User: The target is the TonB family C-terminal domain from Pannonibacter: MQTALPLCALAVPPMAKASDTQTLTGQEISGLREAVQRCWMPPQLQAGTSAEVKVRFRLTPSGELDGTPQVVEAADGVDGQLLAQSTIRAVQRCAPYSLPQAKYEAWREIVINFVHQ

The starting binder is a nanobody: EVQLVESGGGLVQPGGSLRLSCAASGFTFSSYYMSWVRQAPGKGLEWIGRINTSGSTKYNPSLKSLVTISRDNSKNTLYLQMNSLRAEDTATYYCARYANLFIGYDDDDDYGMDYWGQGTTVTVSS

Modelled complex:
């Protein structure tokens, strides 16, 4: 029993692109960091303190925000709250982001840390 | 001027242990996150881990069973304890300071270092 290949099977998805593009390079990650940092207005914290905030956000294929960024980890107290508010604003202010289309599955959801010391 | 001077490198046999030190000067050491990074011959930089101002640490997951980072703020000194050393741990080991403000991408992919020492060489060979 022999079957001719259907024409739809010849519209092969670019499978090599998916296998070659599963992670961002160091340069692409640095570009993302620079983009977010450009819009980050760090708050004034209490003298001698440091704080860290982890933010999760999603992007559409066009690099626009998909929903609201979420703080997933933050330092306690007023300093942590101030830092968290500034980081949410930074992520929102610099959208849209320019990232490689072929690697969208790697950047559709991003988690970054902000450290103020 | 900011200075970071690593010491404690040398020749060690496989299975051995070594503690590296990094003497810091020219800045308020206790106020900065610090890092260790290594570079094996012919390879790129490999992040080992960082330590925050209160002594809490994060490590490269592939190295965390091998290394311990600590600091003594009263001596302006950063330490790297390495155990069960193997030939592939042969590298130049660098101490580095983080910038006042930095952004990390993932817990195990960390950038933002603004000053580096000259490094100390560890050779693991029988």
């Amino acid at each position: 029993m022999q079957t001719a290949l259907p024409l739809c099977a010849l519209a092969v998805p670019p499978m090599a692109k998916a296998s070659d593009t599963q992670t961002l390079t160091g340069q692409e990650i640095s570009g993302l960091r620079e983009a977010v940092q450009r819009c980050w207005m760090p708050p004034q914290l209490q003298a001698g303190t440091s704080a860290e905030v982890k933010v999760r956000f999603r992007l559409t294929p066009s690099g626009e925000l998909d929903g609201t960024p979420q703080v997933v980890e933050a330092a306690d107290g007023v300093d942590g709250q101030l830092l968290a508010q500034s980081t949410i604003r930074a992520v929102q202010r610099c959208a849209p982001y320019s990232l490689p289309q072929a690697k969208y599955e790697a950047w559709r959801e991003i988690v970054i840390n902000f450290v103020h010391q | 001027e900011v200075q970071l001077v690593e010491s404690g490198g040398g020749l060690v046999q496989p299975g051995g242990s070594l503690r590296l030190s990094c003497a810091a000067s020219g800045f308020t050491f206790s106020s900065y996150y610090m890092s260790w990074v290594r570079q094996a011959p012919g390879k790129g930089l490999e992040w080992i881990g960082r330590i925050n101002t209160s002594g809490s640490t994060k490590y490269n997951p592939s190295l965390k069973s091998l290394v311990t980072i600590s600091r003594d703020n009263s001596k302006n000194t950063l330490y790297l304890q390495m155990n069960s050393l193997r030939a592939e741990d042969t590298a130049t080991y660098y101490c580095a300071r983080y910038a006042n403000l930095f952004i990390g991408y993932d817990d195990d992919d960390d950038y933002g270092m603004d000053y580096w020492g000259q490094g100390t060489t560890v050779t693991v060979s029988s």

Where do they meet?

Expert: The nanobody's CDR3 loop pairs backbone to backbone with the target's C-terminal stretch, from Asn113 to Gln117, and reaches across to the target helix bearing Ile29, Leu32, Arg33 and Val36. In CDR1, binder Tyr33 rests against target Val115 and Gln117. Numbering runs sequentially along each chain and follows no antibody scheme. All structures and binding changes here are computed predictions, not observations.

User: What does Gly104Leu + Tyr111Phe do in CDR3?

Expert: It is predicted to boost binding, and becomes the best design so far. Binder position 104 keeps its backbone hydrogen bond with target Asn113, and Phe111 lies against target Arg33 as the tyrosine did. Elsewhere, binder Asn100 gains a hydrogen bond to the backbone of target Gln117, while binder Arg50 loses its salt bridge with target Glu52. These contacts do not clearly explain the gain.

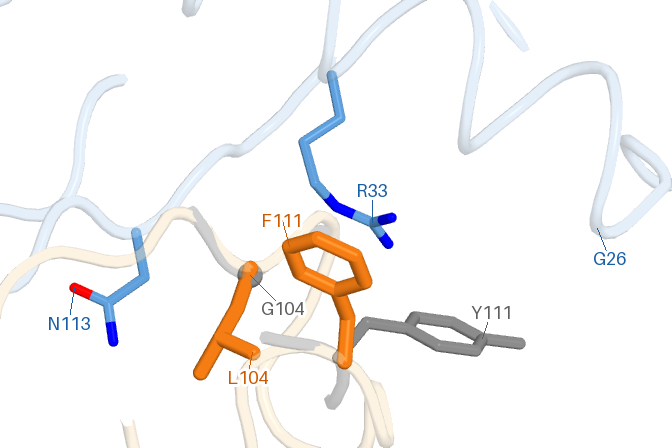
Gly104Leu + Tyr111Phe near target Arg33 and Asn113, with old side chains gray, new ones orange and target residues blue. Each close-up shows one of several predicted models, with close polar atoms joined by dashes; some don't hold up in repeat predictions, and the text doesn't count them.

User: Building on that, what about Tyr33Arg + Tyr98Leu?

Expert: This pair is predicted to diminish binding sharply, so it is dropped. Binder Tyr33 hydrogen-bonds to target Glu52 and touches Val115, and both it and CDR3's Tyr98 have backbone hydrogen bonds with target Gln117. The variant cannot be placed reliably. Losing the aromatic rings may remove support here, but the two effects cannot be separated.

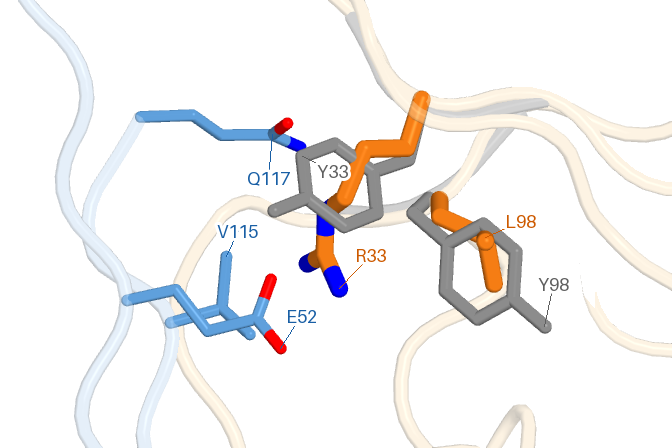
Tyr33Arg + Tyr98Leu laid onto the earlier pose, with target Glu52, Val115 and Gln117.

User: And Ile103Phe?

Expert: On its own, it is predicted to diminish binding greatly. Binder Ile103 sits between the target's helix and strand, among Arg33, Val36, Gln37, Trp40, Ile112 and Phe114. With phenylalanine, no dependable arrangement emerges. Both residues are hydrophobic, so the likely problem is shape: a broad, rigid ring may not fit where the branched side chain does.

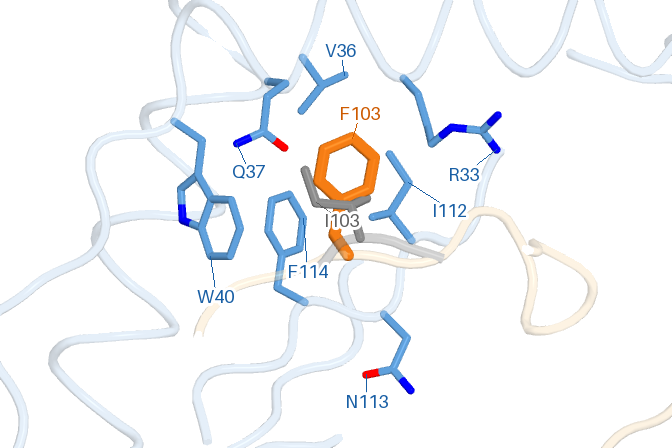
Ile103Phe among target Val36, Gln37, Trp40, Ile112 and Phe114.

User: How does Ala99Val + Phe111Tyr fare?

Expert: It is predicted to diminish binding severely. Binder Ala99 has a backbone hydrogen bond with target Gln117, and Phe111 leans on target Arg33, but the variant's contacts are uncertain. Since the starting design accommodates Tyr111, crowding of CDR3 by valine is plausible, though this step does not isolate it.

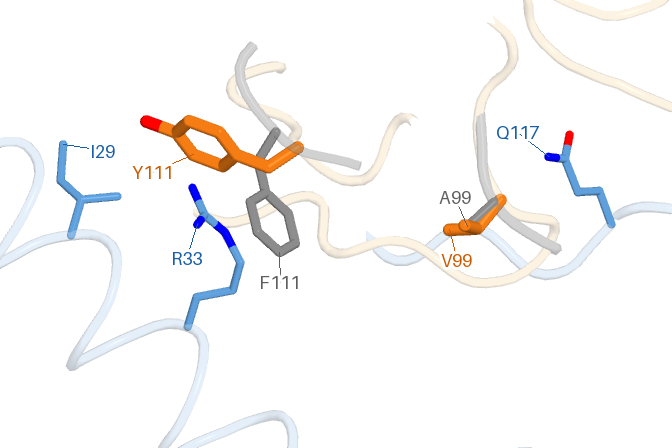
Ala99Val + Phe111Tyr laid onto the earlier pose, with target Ile29, Arg33 and Gln117.

User: What about Phe102Trp + Asp107Glu?

Expert: Together they are predicted to diminish binding by a wide margin. Binder Phe102 pairs with the backbone of target Val115 and rests against that residue, while Asp107 forms a salt bridge with target Lys54. Both replacements keep the chemistry but add size, which may be the difficulty. The modelled complex is too uncertain to tell.

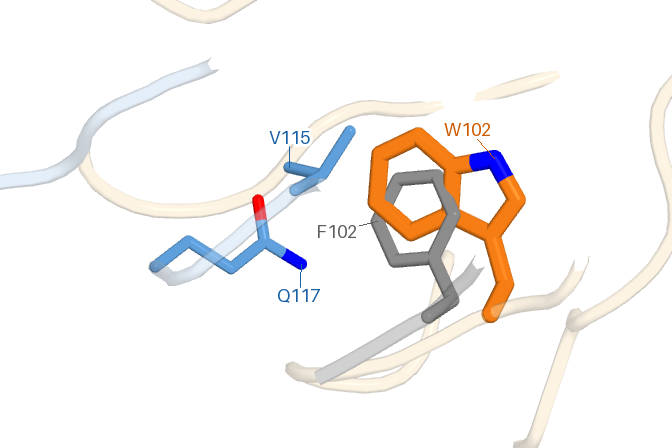
Phe102Trp laid onto the earlier pose, beside target Val115 and Gln117.

User: What happens with Thr53Ala in CDR2?

Expert: The mutation is predicted to diminish binding. Binder Thr53 only grazes target Ser50, and alanine makes no lasting contact. The hydrogen bond from binder Asn100 to the backbone of target Gln117 also disappears, suggesting that threonine helps indirectly by positioning nearby loops.

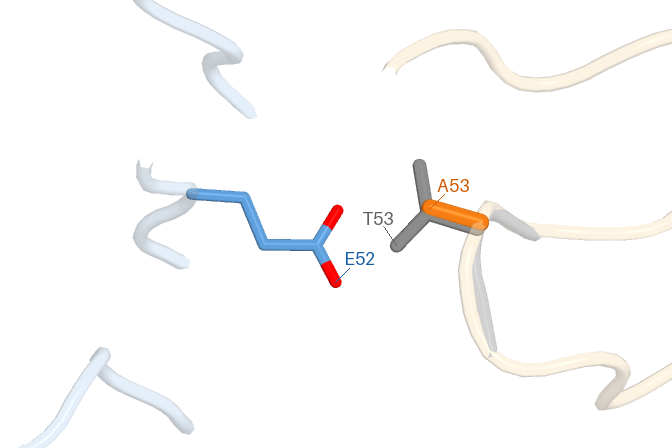
Thr53Ala near target Glu52, with the old binder laid onto the new pose.

User: And Leu104Arg?

Expert: That is predicted to diminish binding strongly. Binder Leu104 pairs with the backbone of target Asn113, whereas the arginine variant has no trustworthy placement. Arginine could make the same backbone bond, so its side chain is the likely cause, perhaps by bringing positive charge near target Arg33.

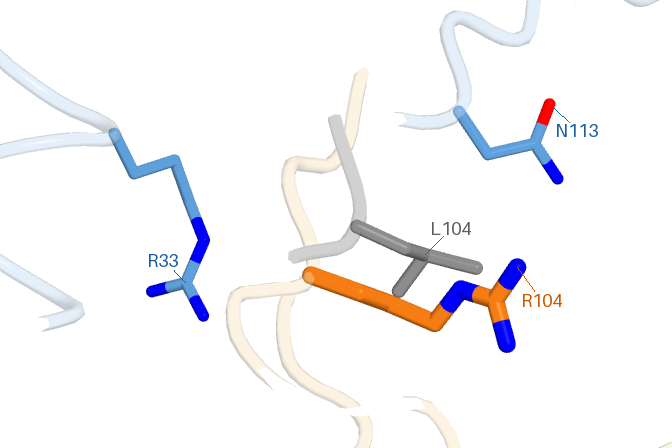
Leu104Arg laid onto the earlier pose, with target Arg33 and Asn113.

User: What does Tyr33Phe + Ile103Arg + Leu104Phe do?

Expert: The combination is predicted to diminish binding drastically, leaving its contacts unresolved. It removes the binder hydroxyl suited to bonding with target Glu52, adds a ring beside target Asn113, and puts a charge where Ile103 meets target Trp40 and Phe114. Burying that charge is probably costly, although any of the mutations could contribute.

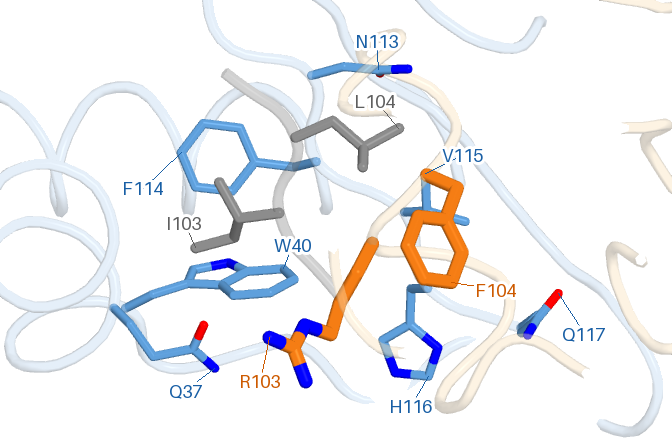
Ile103Arg + Leu104Phe laid onto the earlier pose, near target Trp40, Asn113 and Phe114.

User: And Ala99Phe + Leu101Trp + Ile103Asn?

Expert: This step is also predicted to diminish binding greatly, with no reliable complex. Binder Ala99 adjoins target Gln117, and Leu101 nestles against target Trp40, Pro42 and His116. Large rings may crowd those places, while polar asparagine seems a poor match for Ile103's largely hydrophobic pocket. Their separate effects are unknown.

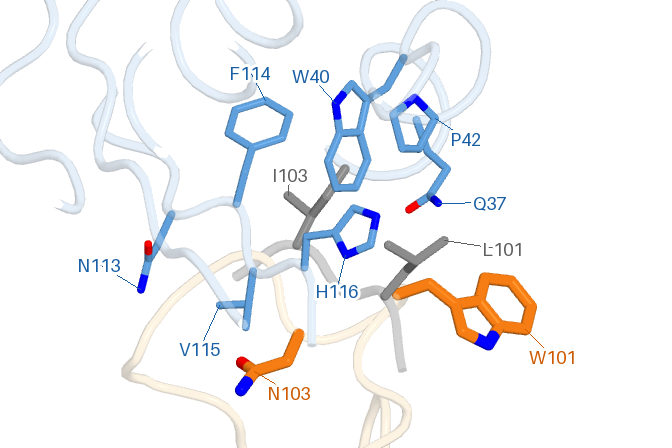
Leu101Trp + Ile103Asn laid onto the earlier pose, near target Trp40, Pro42, Phe114 and His116.

User: How about Tyr105Met?

Expert: It is predicted to diminish binding. Binder Tyr105 lies against target Leu24, Ile29 and Leu32. Methionine gives up Leu24 and reaches target Arg33 and Ile112, while binder Asn100 loses a hydrogen bond to target Gln117 and Asp107 loses its bridge to target Lys54. A flexible chain may brace the loop less well than tyrosine.

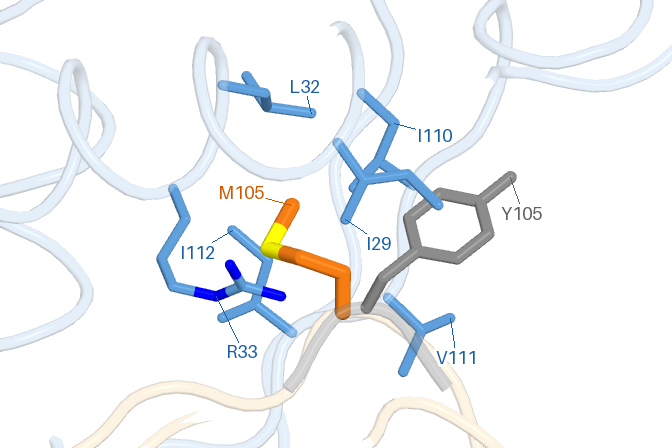
Tyr105Met near target Ile29, Leu32, Arg33 and Ile112, with the old binder laid onto the new pose.

User: What does Tyr33Asn do?

Expert: This mutation is predicted to diminish binding steeply. Binder Tyr33 spans target Glu52, Val115 and Gln117, and with asparagine the binder's position becomes uncertain. Asparagine can form hydrogen bonds, but probably lacks the reach and surface of an aromatic ring.

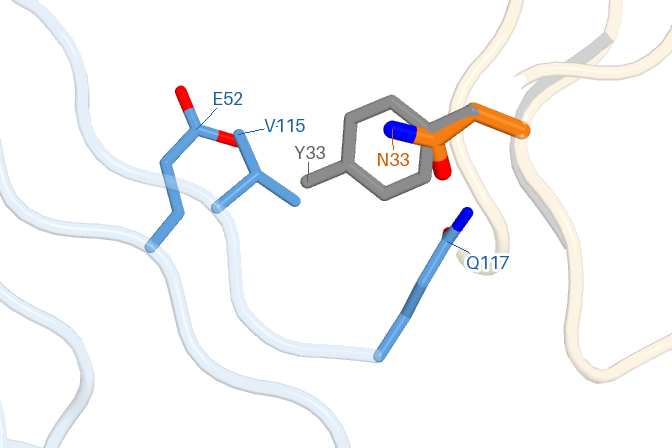
Tyr33Asn laid onto the earlier pose, with target Glu52, Val115 and Gln117.

User: And Leu104Tyr?

Expert: It is predicted to boost binding, giving a new best design so far that also retains Phe111. Tyrosine keeps leucine's backbone pairing with target Asn113, settles against target Glu52, Asn113 and Val115, and hydrogen-bonds to Glu52. The binder shifts, bringing its Thr53 against target Ser50 and parting its Asp107 from target Lys54. A ring tipped with a hydroxyl appears well suited to this partly polar strand surface.

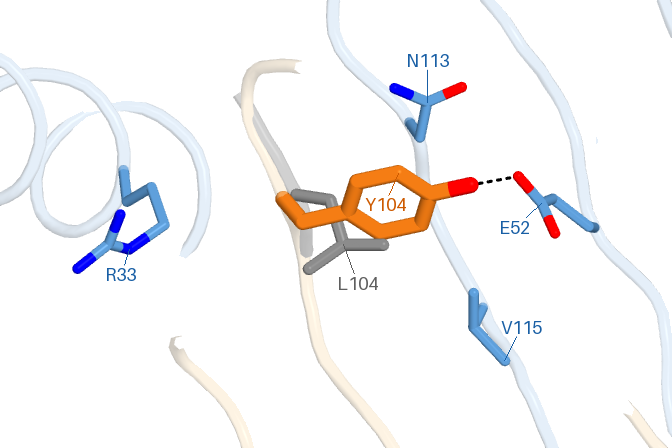
Leu104Tyr with target Arg33, Glu52, Asn113 and Val115.

User: From there, what about Tyr32Leu + Tyr33Trp + Asp108Val?

Expert: These are predicted to boost binding, and all three join the best design so far. Binder Trp33 trades tyrosine's hydrogen bond to target Glu52 for close contact with Glu52 and Gln117, while still covering Val115. Binder position 32 touches target Gln117 before and after, and position 108 has no persistent contact either way. Binder Asn100 now also rests against Gln117, although Tyr98 loses its bond there and Thr53 eases off target Ser50. The broader ring may help, but no mutation can be credited alone.

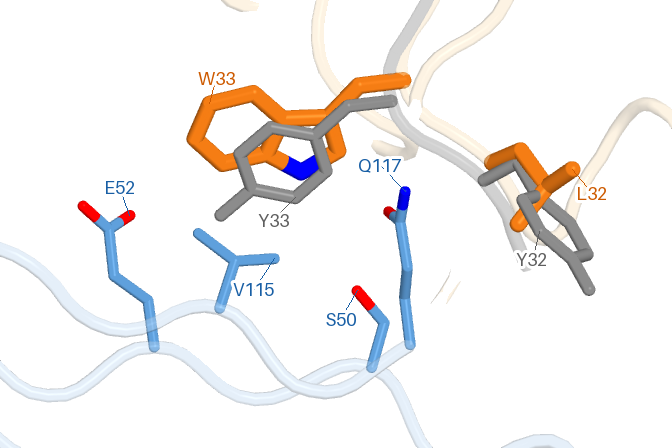
Tyr32Leu + Tyr33Trp with target Ser50, Glu52, Val115 and Gln117.

User: What does Asn100His + Tyr105Trp do to that design?

Expert: The pair is predicted to diminish binding. Histidine keeps the backbone pairing with target Gln117 but lacks asparagine's additional hydrogen bond. Tryptophan stays on target Ile29 and Leu32 and adds Arg33 and Ile112, yet loses a backbone bond with Asn113. As the binder shifts, its Asp106 gains a salt bridge to target Lys54 and its Asp109 loses one to target Arg33. The added contacts apparently do not repay the losses.

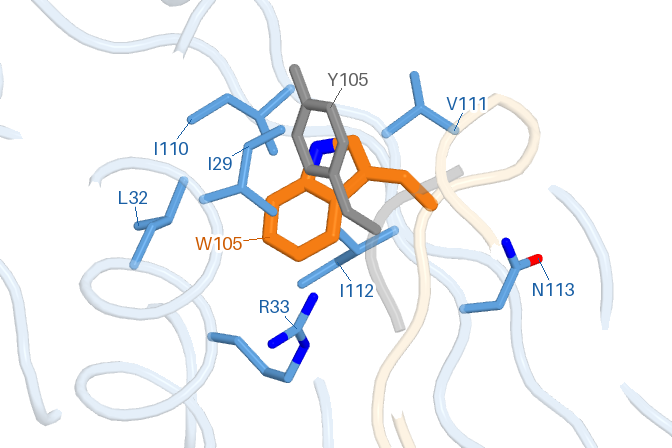
Tyr105Trp with target Ile29, Leu32, Arg33, Ile112 and Asn113.

User: And Ala99Gln?

Expert: Glutamine here is predicted to diminish binding. The backbone hydrogen bond with target Gln117 survives, but the longer side chain gains nothing, and binder Tyr105 loses its backbone bond with target Asn113. Extra bulk may disturb the loop, which would also fit the steps containing valine or phenylalanine here.

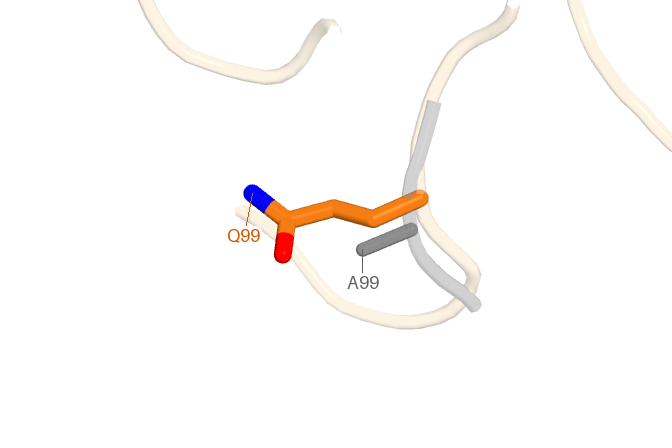
Ala99Gln, with no target residue close enough to be drawn.

User: What about Thr53His + Tyr98Gly?

Expert: This step is predicted to diminish binding substantially. Binder Thr53 and Tyr98 only brush the target beforehand. Histidine now touches and hydrogen-bonds to target Gln117, glycine makes no consistent contact, and the binder docks differently. Replacing a ring with flexible glycine may loosen the base of CDR3, though histidine could also drive the change.

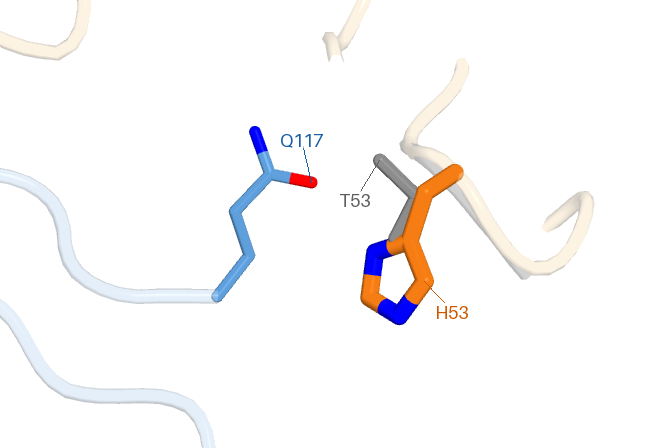
Thr53His beside target Gln117, with the old binder laid onto the new pose.

User: How does Phe102Val + Asp109Gln fare?

Expert: It is predicted to diminish binding heavily, and no convincing placement emerges. Valine offers target Val115 less surface than binder Phe102 does, and neutral glutamine cannot reproduce Asp109's salt bridge with target Arg33. Either loss could matter.

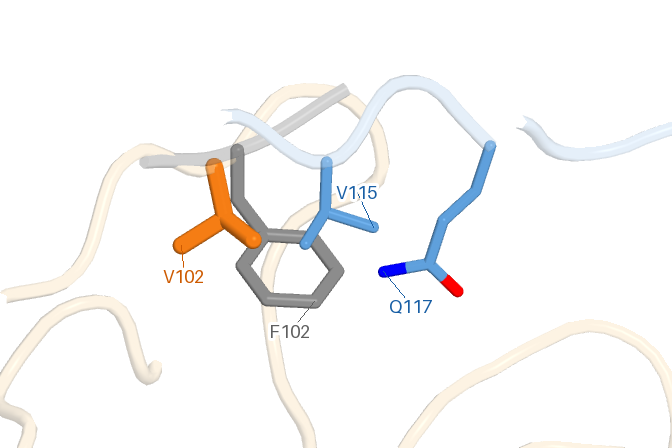
Phe102Val beside target Val115 and Gln117.

User: And Leu32Ser + Phe102Trp + Tyr104Ala?

Expert: Together these are predicted to diminish binding sharply, with the new contacts uncertain. Serine shrinks the binder side chain beside target Gln117, tryptophan enlarges the one on target Val115, and alanine removes the ring and hydroxyl that engage target Glu52. Each is a plausible cost, but none is isolated.

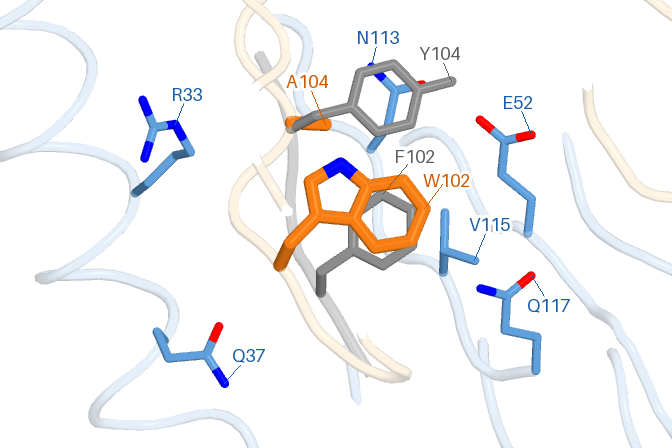
Phe102Trp + Tyr104Ala laid onto the earlier pose, near target Glu52, Asn113, Val115 and Gln117.

User: Which design comes out best overall?

Expert: It carries Tyr32Leu + Tyr33Trp + Gly104Tyr + Asp108Val + Tyr111Phe, which together are predicted to boost binding greatly over the start.

Its sequence is: EVQLVESGGGLVQPGGSLRLSCAASGFTFSSLWMSWVRQAPGKGLEWIGRINTSGSTKYNPSLKSLVTISRDNSKNTLYLQMNSLRAEDTATYYCARYANLFIYYDDVDDFGMDYWGQGTTVTVSS

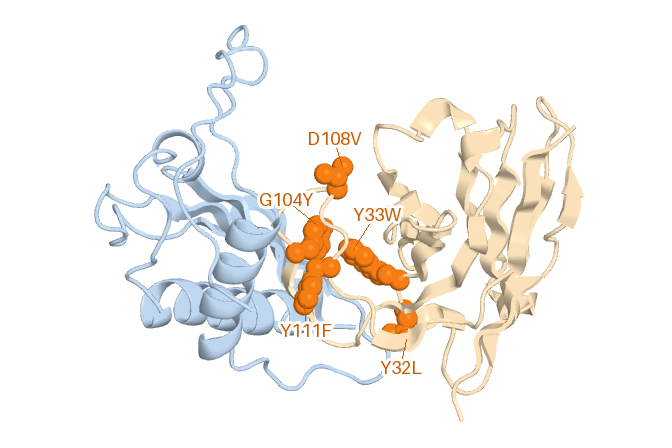
The whole final complex, with the target pale blue, the binder pale orange and side chains that differ from the start as orange spheres.

User: What does this target want from a binder?

Expert: The predictions favor a CDR3 whose backbone at positions 100, 102 and 104 pairs with target Gln117, Val115 and Asn113. Along it, they favor aliphatic side chains at binder Leu101 and Ile103 around target Trp40, and tyrosine at 104 reaching target Glu52, the only gain traced to a single mutation. Binder Tyr105 covers target Ile29 and Leu32, and a large aromatic at binder position 33 covers target Val115. The best design also keeps Asn100 and Phe102, and meets target Arg33 with Asp109 and Phe111, though these positions change only in combinations.

The predictions disfavor phenylalanine at binder position 103, arginine at 104, methionine at 105 and asparagine at 33. Less directly, they argue against polar residues at 103 and anything bulkier than alanine at 99. They also favor keeping binder Thr53 and possibly Tyr98, which hardly contact the target but may hold the loops in shape.